The target was the Lj965 prophage protein.

Target sequence: MNLDELGTSEVYELISALKLFLNHPTLSIPTLGKYQKENVVSDTKNNIEYKLKIYRGNLNIKYSIHIRFIDTNKHLVRLCINGSRHHNNNGTCVSPNHIHIYNFHDNYIEDKAYELDKVPFDKKDELATAFDKFLDFLNIKK

Starting minibinder sequence: QSPAEMRDELMVVMLRLPFYAMRGLANPSTSGRMRERDRRLLALLEVMAVLLRQSEEAEEAAAVAAGMPDSDAGDRYLRRQ

Computed backbone of the complex, before any changes:
């Protein structure tokens, strides 16, 4: 599997694959304030290690959660809440509440953005709730 | 909309469904009828994942056969050989 040139079926396989935290991290997210945390998760079936990152701004409005390949530093999935509008290369535009998914085309990786109505995330979710949903979405077990 | 874009949209739909089914099967309060529906959905998703892969591989092979080996699909096919 070439992590720089994944097809759509390979992206689906990697998102769906069982992943385990490499360490036993503390999963308590403060209700207020700027927050960021990184953890390593492992897909042993595919022999891939990921970095899982949580970020919340100091106004408790904007947050993001992403998972990226350690080897290539490319994103597999990135959830953005109250960020910025995004224009995809195909001309579609999505609101500041969207999810990016790895998409390789034209010899480069576009993190193609989708509105949240197609996925189980909700812009009204607090970070802790969104994080639990993100773990389920990526099949990440504690 | 290209066939590749259609596969991308299908993938997003396929990712949404396991989220709900897996949570239902893990909940012991879920009724037996609901558990059986969730099992059928997961089985369908496995079949859809195979078909998604086969559709993508067929497009890759067709691109090479049509003399378009430099396309993203053709490149992936040739690397798999």
């Amino acid at each position: 599997m070439n992590l720089d040139e994944l097809g759509t079926s390979e992206v689906y396989e990697l998102i769906s694959a069982l992943k385990l935290f490499l360490n036993h991290p503390t999963l308590s997210i403060p209700t207020l304030g700027k927050y960021q945390k990184e953890n390593v998760v492992s897909d042993t079936k595919n022999n891939i290690e990921y970095k899982l990152k949580i970020y919340r701004g100091n106004l408790n409005i904007k947050y993001s959660i992403h998972i990226r390949f350690i080897d290539t530093n490319k994103h597999l999935v990135r959830l953005c809440i109250n960020g910025s509008r995004h224009h995809n290369n195909n001309g579609t535009c999505v609101s500041p509440n969207h999810i990016h998914i790895y998409n390789f085309h034209d010899n480069y990786i576009e993190d193609k953005a989708y509105e949240l109505d197609k996925v189980p995330f909700d812009k009204k979710d607090e970070l802790a709730t969104a994080f639990d949903k993100f773990l389920d979405f990526l099949n990440i077990k504690k | 909309q290209s066939p590749a874009e259609m596969r991308d949209e299908l993938m997003v739909v396929m990712l949404r469904l396991p989220f709900y089914a897996m949570r239902g099967l893990a909940n012991p309060s879920t009724s037996g009828r609901m558990r059986e529906r969730d099992r059928r959905l997961l089985a369908l998703l496995e079949v859809m994942a195979v078909l998604l892969r086969q559709s993508e591989e067929a497009e890759e092979a067709a691109a090479v056969a049509a003399g378009m080996p430099d396309s993203d699909a053709g490149d992936r096919y040739l690397r798999r050989q």

All structures and effects on binding described here came from computational prediction, not laboratory measurement.

Step 1 made the swap E56N in the starting binder, and with it present, the hold on the target was predicted to loosen greatly. E56, in the binder's second helix, had rested against target G7 and T8, hydrogen bonding to the backbone of T8 and S9 and to the S9 side chain. The variant could not be placed on the target with confidence. Asparagine is shorter and uncharged, so it probably could not reproduce those bonds. The starting design remained the current lead.

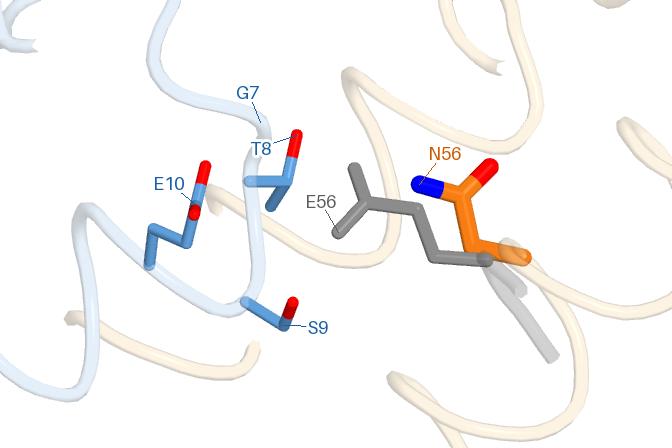
E56N overlaid on the starting pose, with the old side chain gray, the new one orange and target G7, T8, S9 and E10 blue. These views use one predicted model apiece and draw its polar contacts as dashes; the text follows the consensus of the predictions, so the two can differ.

Step 2 concerned D8E and R16T, both in the binder's first helix: predicted binding improved. The longer E8 kept the hydrogen bond to target N103 and the salt bridge with target K112, but gave up the bond to target T8. R16 had bonded to the target backbone at D117, whereas T16 did so at K118. Binder Y20 also settled against target P120, while binder E9 lost its salt bridge with target K118. Neither swap could be credited alone, and both were carried forward in the current lead.

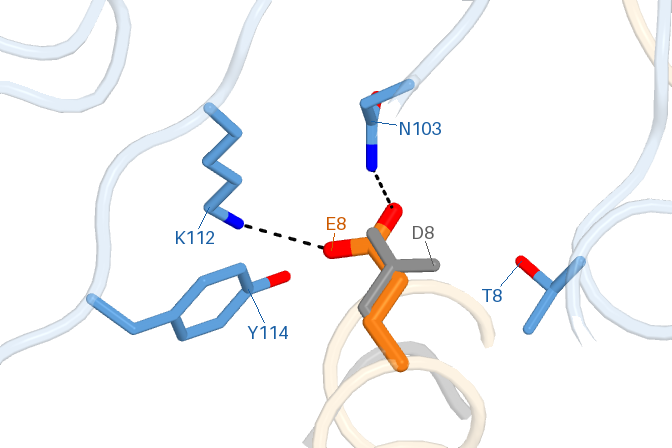
D8E beside target T8, N103, K112 and Y114.

When step 3 built M11S and L52Q into the current lead, the target was expected to find it a far looser partner. M11, in the binder's first helix, had nestled among target T8, V11, Y12 and I101, and L52, in the second, had lain against target S9 and Y12. No reliable bound arrangement emerged. Replacing both with polar side chains probably stripped the hydrophobic cover from around target Y12, though the share due to each was unknown. Both were dropped.

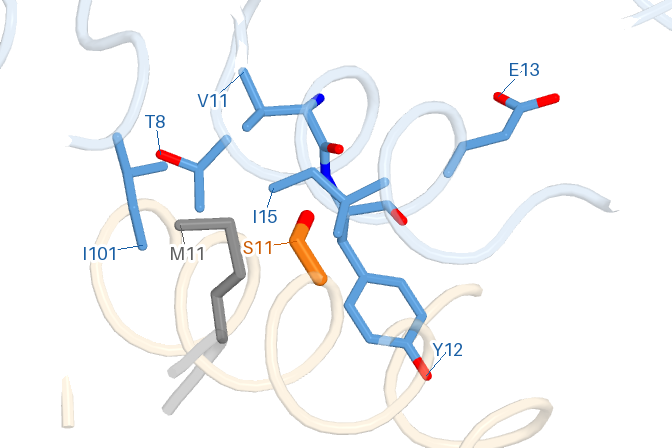
M11S overlaid on the lead's pose, among target T8, V11, Y12 and I101.

Step 4, F19M with Y20F, gave what was predicted to be a much worse binder than the current lead. In the binder's first helix, F19 had met target P120, K133 and D136, and Y20 had shared P120. Both swaps were chemically mild, one trading a flat ring for a flexible chain and the other removing a hydroxyl, yet the binder's position became uncertain. Ring shape at position 19 may have mattered, but the pair could not establish that, and neither swap was kept.

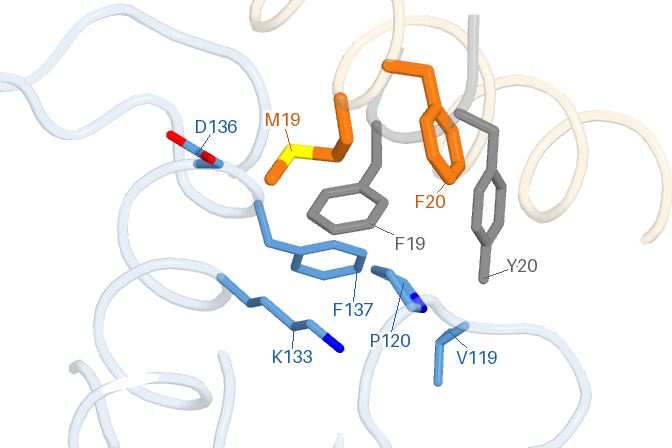
F19M and Y20F overlaid on the lead's pose, near target P120, K133, D136 and F137.

With L15P present in step 5, the binder's modelled hold became far looser than the current lead's. L15 had projected from the binder's first helix into a hydrophobic patch formed by target Y12, I15 and F137. The variant had no dependable fit and was discarded. Proline lacks both leucine's reach and the backbone NH that a helix uses for hydrogen bonding, so it may have emptied the patch and distorted the helix as well.

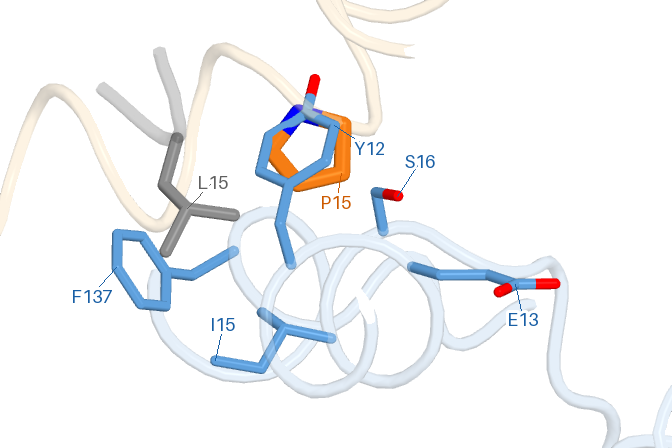
L15P overlaid on the lead's pose, facing target Y12, I15, S16 and F137.

Step 6 examined Y20R with R53P: computed binding worsened sharply, and the current lead stood. Binder Y20 had leaned on target P120, and R53, in the binder's second helix, on target S9. The prediction offered no trustworthy new contacts to compare. A proline within that helix was a plausible cause, but so was exchanging an aromatic ring, which stacks well against proline, for a flexible charged chain.

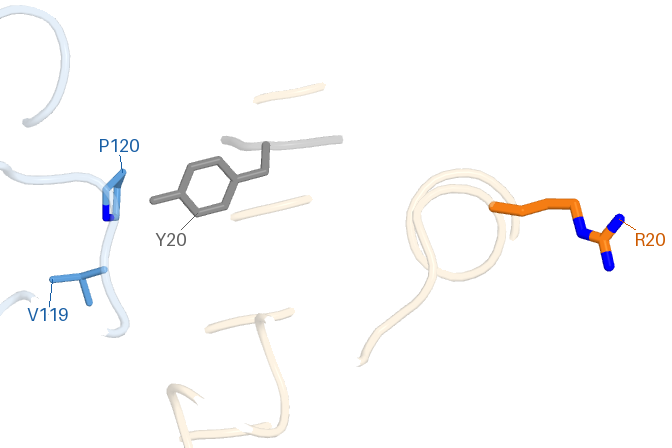
Y20R overlaid on the lead's pose, next to target V119 and P120.

Once T16M and R76Y were engineered into the binder in step 7, it was predicted to be a much looser partner than the current lead. Binder T16 had hydrogen bonded to the backbone of target K118, and R76, in the binder's third helix, had touched target G7. Methionine has no hydroxyl to offer, and tyrosine replaces a flexible cation with a rigid ring. Either change might explain why no convincing complex formed in the model, and both were set aside.

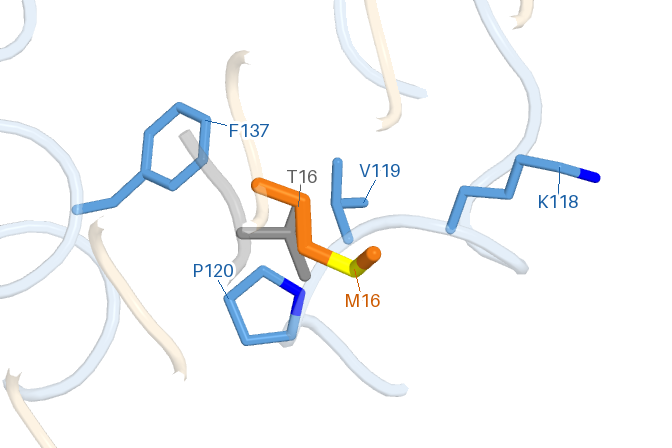
T16M with target K118, V119, P120 and F137.

Step 8, D75R in the binder's third helix, yielded a better predicted binder than the current lead. D75 had only grazed target N107, whereas R75 formed a salt bridge with target E5. Binder R79 lost its close packing against that same glutamate. A long, positive side chain probably suited this acidic spot better than a short, negative one. Because the swap came alone, the gain could be assigned to it, and D75R joined D8E and R16T in the current lead.

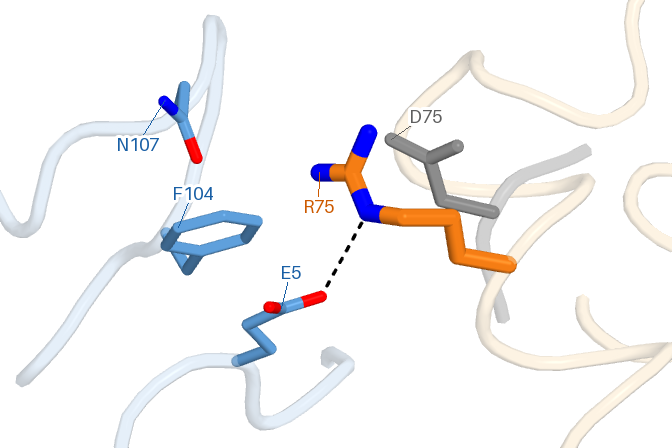
D75R near target E5, F104 and N107.

With L15N in place in step 9, the binder's grip was expected to slacken severely, and the current lead was retained. Asparagine is close to leucine in size, but its polar amide is a poor match for target Y12, I15 and F137, which binder L15 had contacted. The variant found no well-defined position. Together with the proline result, this suggested that position 15 needed a substantial hydrophobic side chain, although both replacements also favor helices less than leucine does.

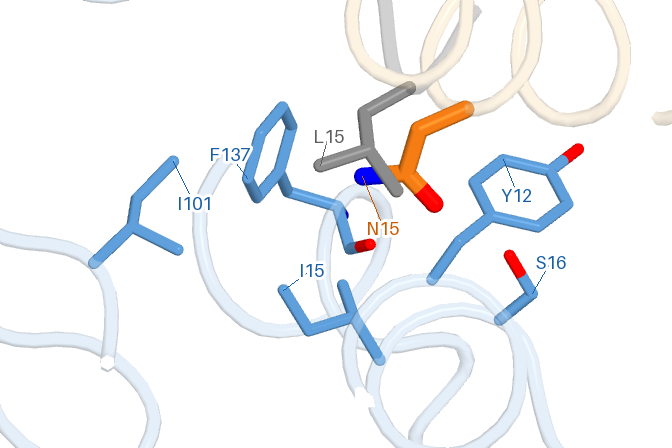
L15N overlaid on the lead's pose, among target Y12, I15, I101 and F137.

The subject of step 10 was E56T: predicted binding fell far below that of the current lead. The hydrogen bonds from binder E56 to target T8 and S9 had no reliable counterpart, since the variant's placement was unresolved. Threonine, like asparagine, can form hydrogen bonds, so polarity alone appeared insufficient. Glutamate probably supplied both the reach and the negative charge that suit exposed backbone NH groups at the start of a target helix. E56 stayed.

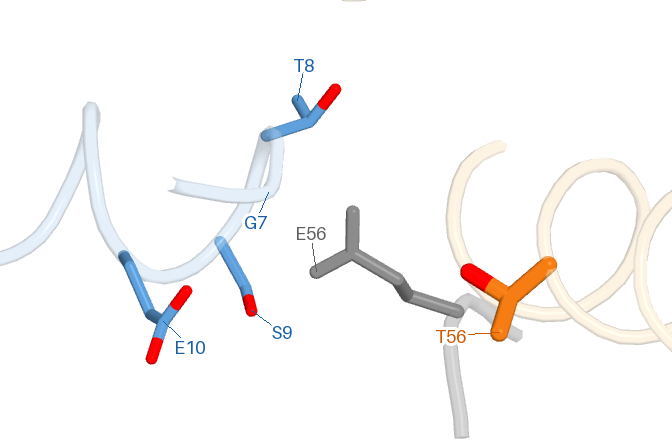
E56T beside target G7, T8, S9 and E10.

When step 11 introduced R23G and E56K, the target was expected to find the binder a far weaker partner than the current lead. R23, in the binder's first helix, had no lasting target contact in that lead, while binder E56 still gripped target T8 and S9. No credible binding mode resulted, and the pair was dropped. Reversing the charge at position 56 fitted the earlier losses there, though glycine could also have destabilized the first helix.

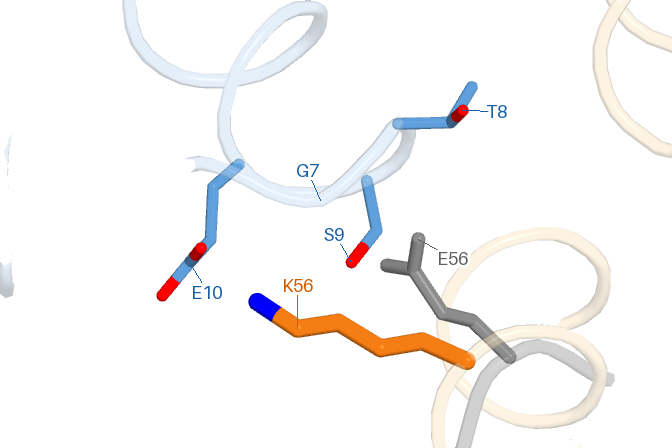
E56K overlaid on the lead's pose, by target G7, T8, S9 and E10.

Step 12, T16F with L52Y, was modelled as a much poorer binder than the current lead and was not kept. Binder T16 had bonded to the backbone of target K118, and binder L52 had fitted against target T8, S9 and Y12. Both positions received bulky aromatic rings, which may have crowded the surfaces apart. With no secure placement for the variant, the contacts could not show which ring mattered more.

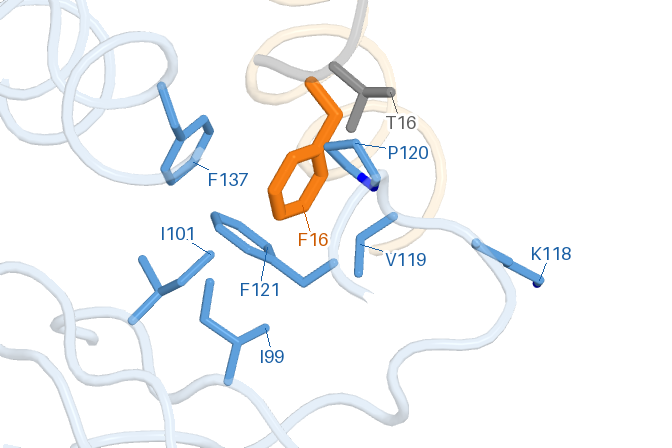
T16F among target I101, K118, V119, P120 and F137.

With F19A and R76L present in step 13, the predicted hold loosened relative to the current lead, which stayed unchanged. Binder A19 lost the ring's contacts with target P120, K133 and D136, while binder L76 kept target G7 and added E5 and F104. Elsewhere, binder T16 exchanged its hydrogen bond for packing against target V119 and P120, and binder D72 bonded to target H105. Binder R7 and Y20 left target T8 and P120, respectively. The added contacts apparently did not repay the missing ring, though neither swap was isolated.

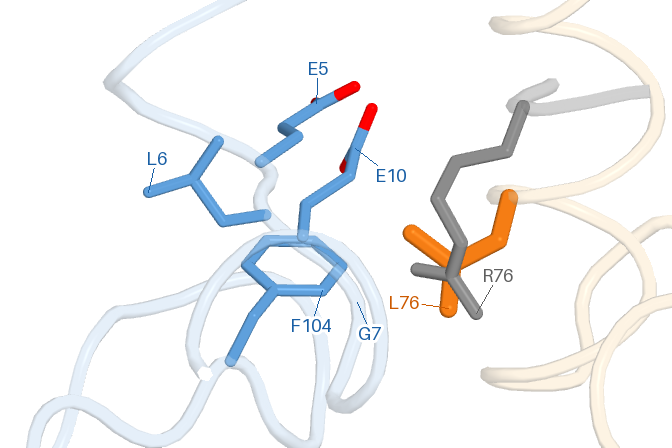
R76L with target E5, G7, E10 and F104.

Step 14 turned to R53N with R76H: computed binding was far worse than the current lead's. The binder's R53 had lain against target S9 and its R76 against target G7, and the variant could not be positioned reliably. Both replacements were shorter and largely uncharged, so lost reach or lost attraction to this acidic stretch of the target may have contributed. Both arginines were retained.

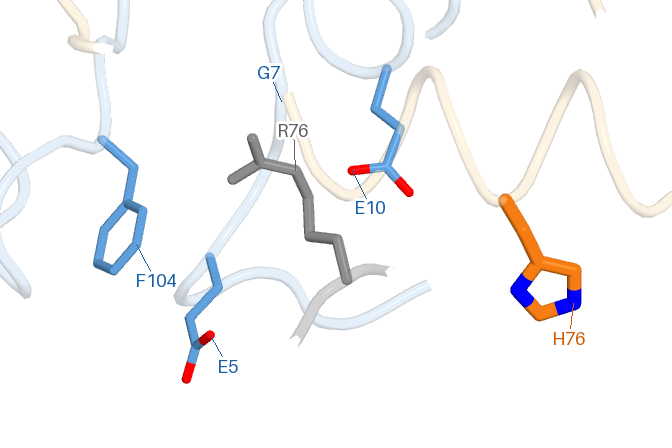
R76H overlaid on the lead's pose, near target E5, G7, E10 and F104.

When L10A and R53K were built in at step 15, the binder was predicted to be about as good a partner as the current lead. Position 10, in the binder's first helix, made no persistent target contact as either leucine or alanine. Binder K53 rested on target S9 just as arginine had, suggesting that another long, positive side chain could do the same job. Neither swap was carried forward.

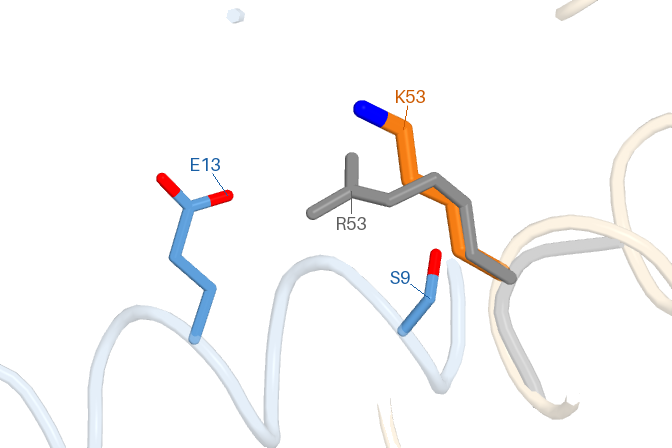
R53K beside target S9 and E13.

Step 16, P18R in the binder's first helix, produced a far better predicted binder than the current lead. P18 had made no consistent contact, whereas R18 lay against target S16 and hydrogen bonded to its backbone. Binder neighbors gained packing too: T16 with target P120, F19 with target F137, and R23 with target D136. Removing proline may have let the helix sit more snugly, although that effect could not be separated from arginine's own contacts. P18R was added to the current lead.

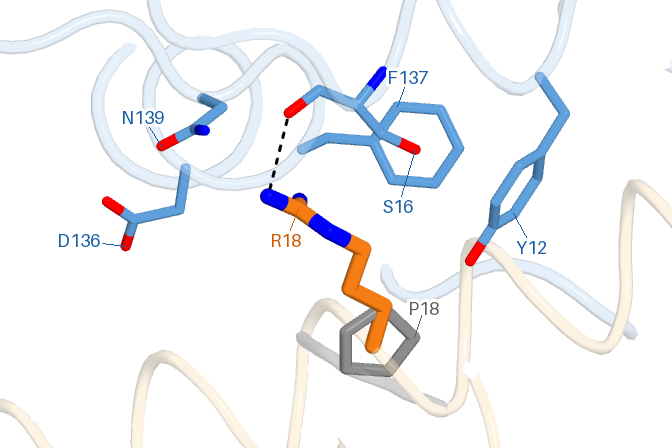
P18R with target Y12, S16, D136 and F137.

With T16A present in step 17, the binder's modelled grip held at about the level of the current lead. Binder T16 had bonded to the backbone of target K118 and pressed against V119 and P120, while A16 merely brushed those residues and target F137. The threonine hydroxyl therefore seemed dispensable, at least with binder R18 present, making its loss a weak explanation for the earlier methionine and phenylalanine results. The lead kept T16.

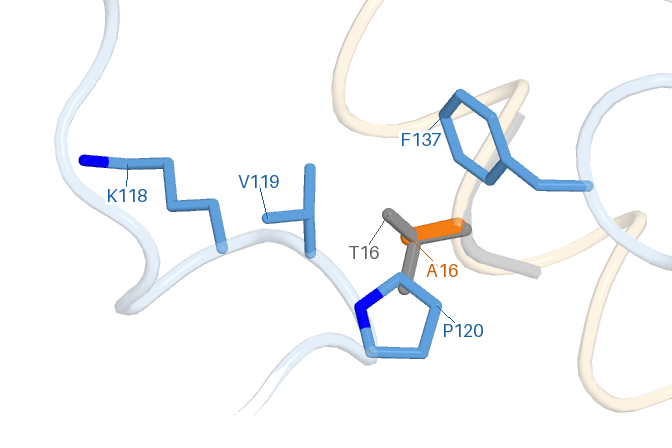
T16A next to target K118, V119, P120 and F137.

Step 18 concerned E8H and E60R: predicted binding was about level with the current lead. Binder H8 gave up the salt bridge with target K112, instead lying against target I101, N103 and Y114 and hydrogen bonding to Y114 and the Y102 backbone. Position 60, in the binder's second helix, had no stable contact either way. Binder E9 and L52 gained packing with target Y114 and T8, respectively, while binder M11 left target I101. Binder D72 lost both its backbone bond to target D106 and its unfavorable closeness to that residue's charge. Gains and losses seemed to cancel, and neither swap was adopted.

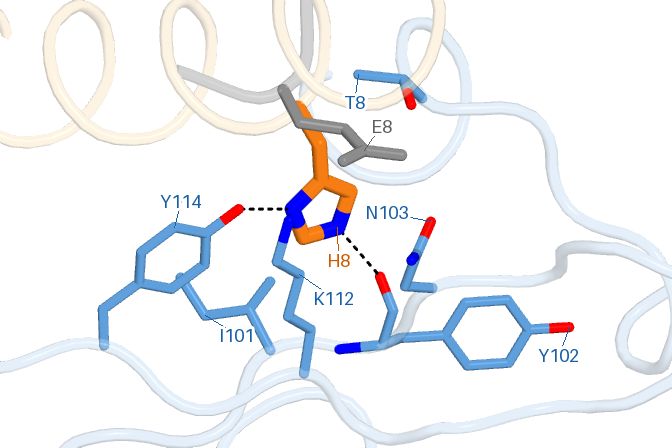
E8H among target I101, Y102, N103, K112 and Y114.

When step 19 put E5A into the binder's first helix, the target was expected to find it an essentially unchanged partner. The binder's E5 had only skimmed target N90 and K112, and A5 made no regular contact. The glutamate probably contributed little from the edge of the interface, and the current lead was left as it was.

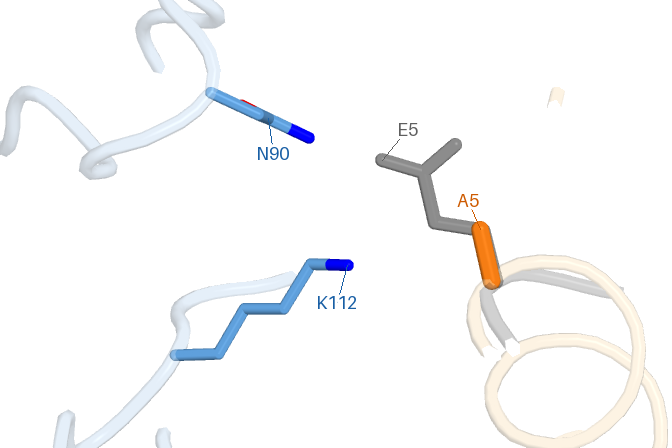
Binder swap E5A near target N90 and K112.

The best design overall was the lead from step 16, which carried D8E, R16T, P18R and D75R and was predicted to bind far better than the starting design.

Final sequence: QSPAEMREELMVVMLTLRFYAMRGLANPSTSGRMRERDRRLLALLEVMAVLLRQSEEAEEAAAVAAGMPDSDAGRRYLRRQ

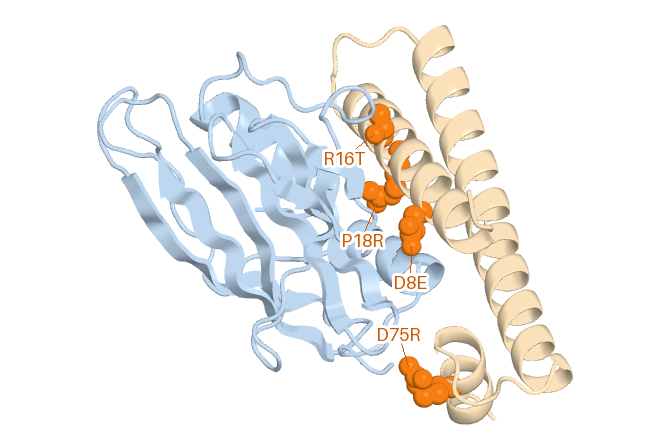
The whole final complex, with the target pale blue, the binder pale orange and the side chains that differ from the start as orange spheres.

For this target, the predictions favored a hydrophobic face on the binder's first helix, with M11 and L15 covering the patch around target Y12 and the ring of F19 lying against target P120 and F137. They also favored glutamate at binder position 56, bonded to target T8 and S9. Single swaps gave the clearest support for L15 and E56, while the case for M11, F19 and a leucine at position 52 rested on paired swaps.

Around that core, the predictions favored arginine at binder position 18, reaching target S16, and at position 75, pairing with target E5. Binder position 8 accepted glutamate or histidine near target N103, position 16 threonine or alanine, and position 53 arginine or lysine. They disfavored proline within the contacting helices, a polar residue at position 15, and shorter or positive side chains at position 56. Methionine or phenylalanine at position 16, tyrosine at position 52 and replacements of binder R76 also appeared only in poorer predicted binders, though always alongside another swap.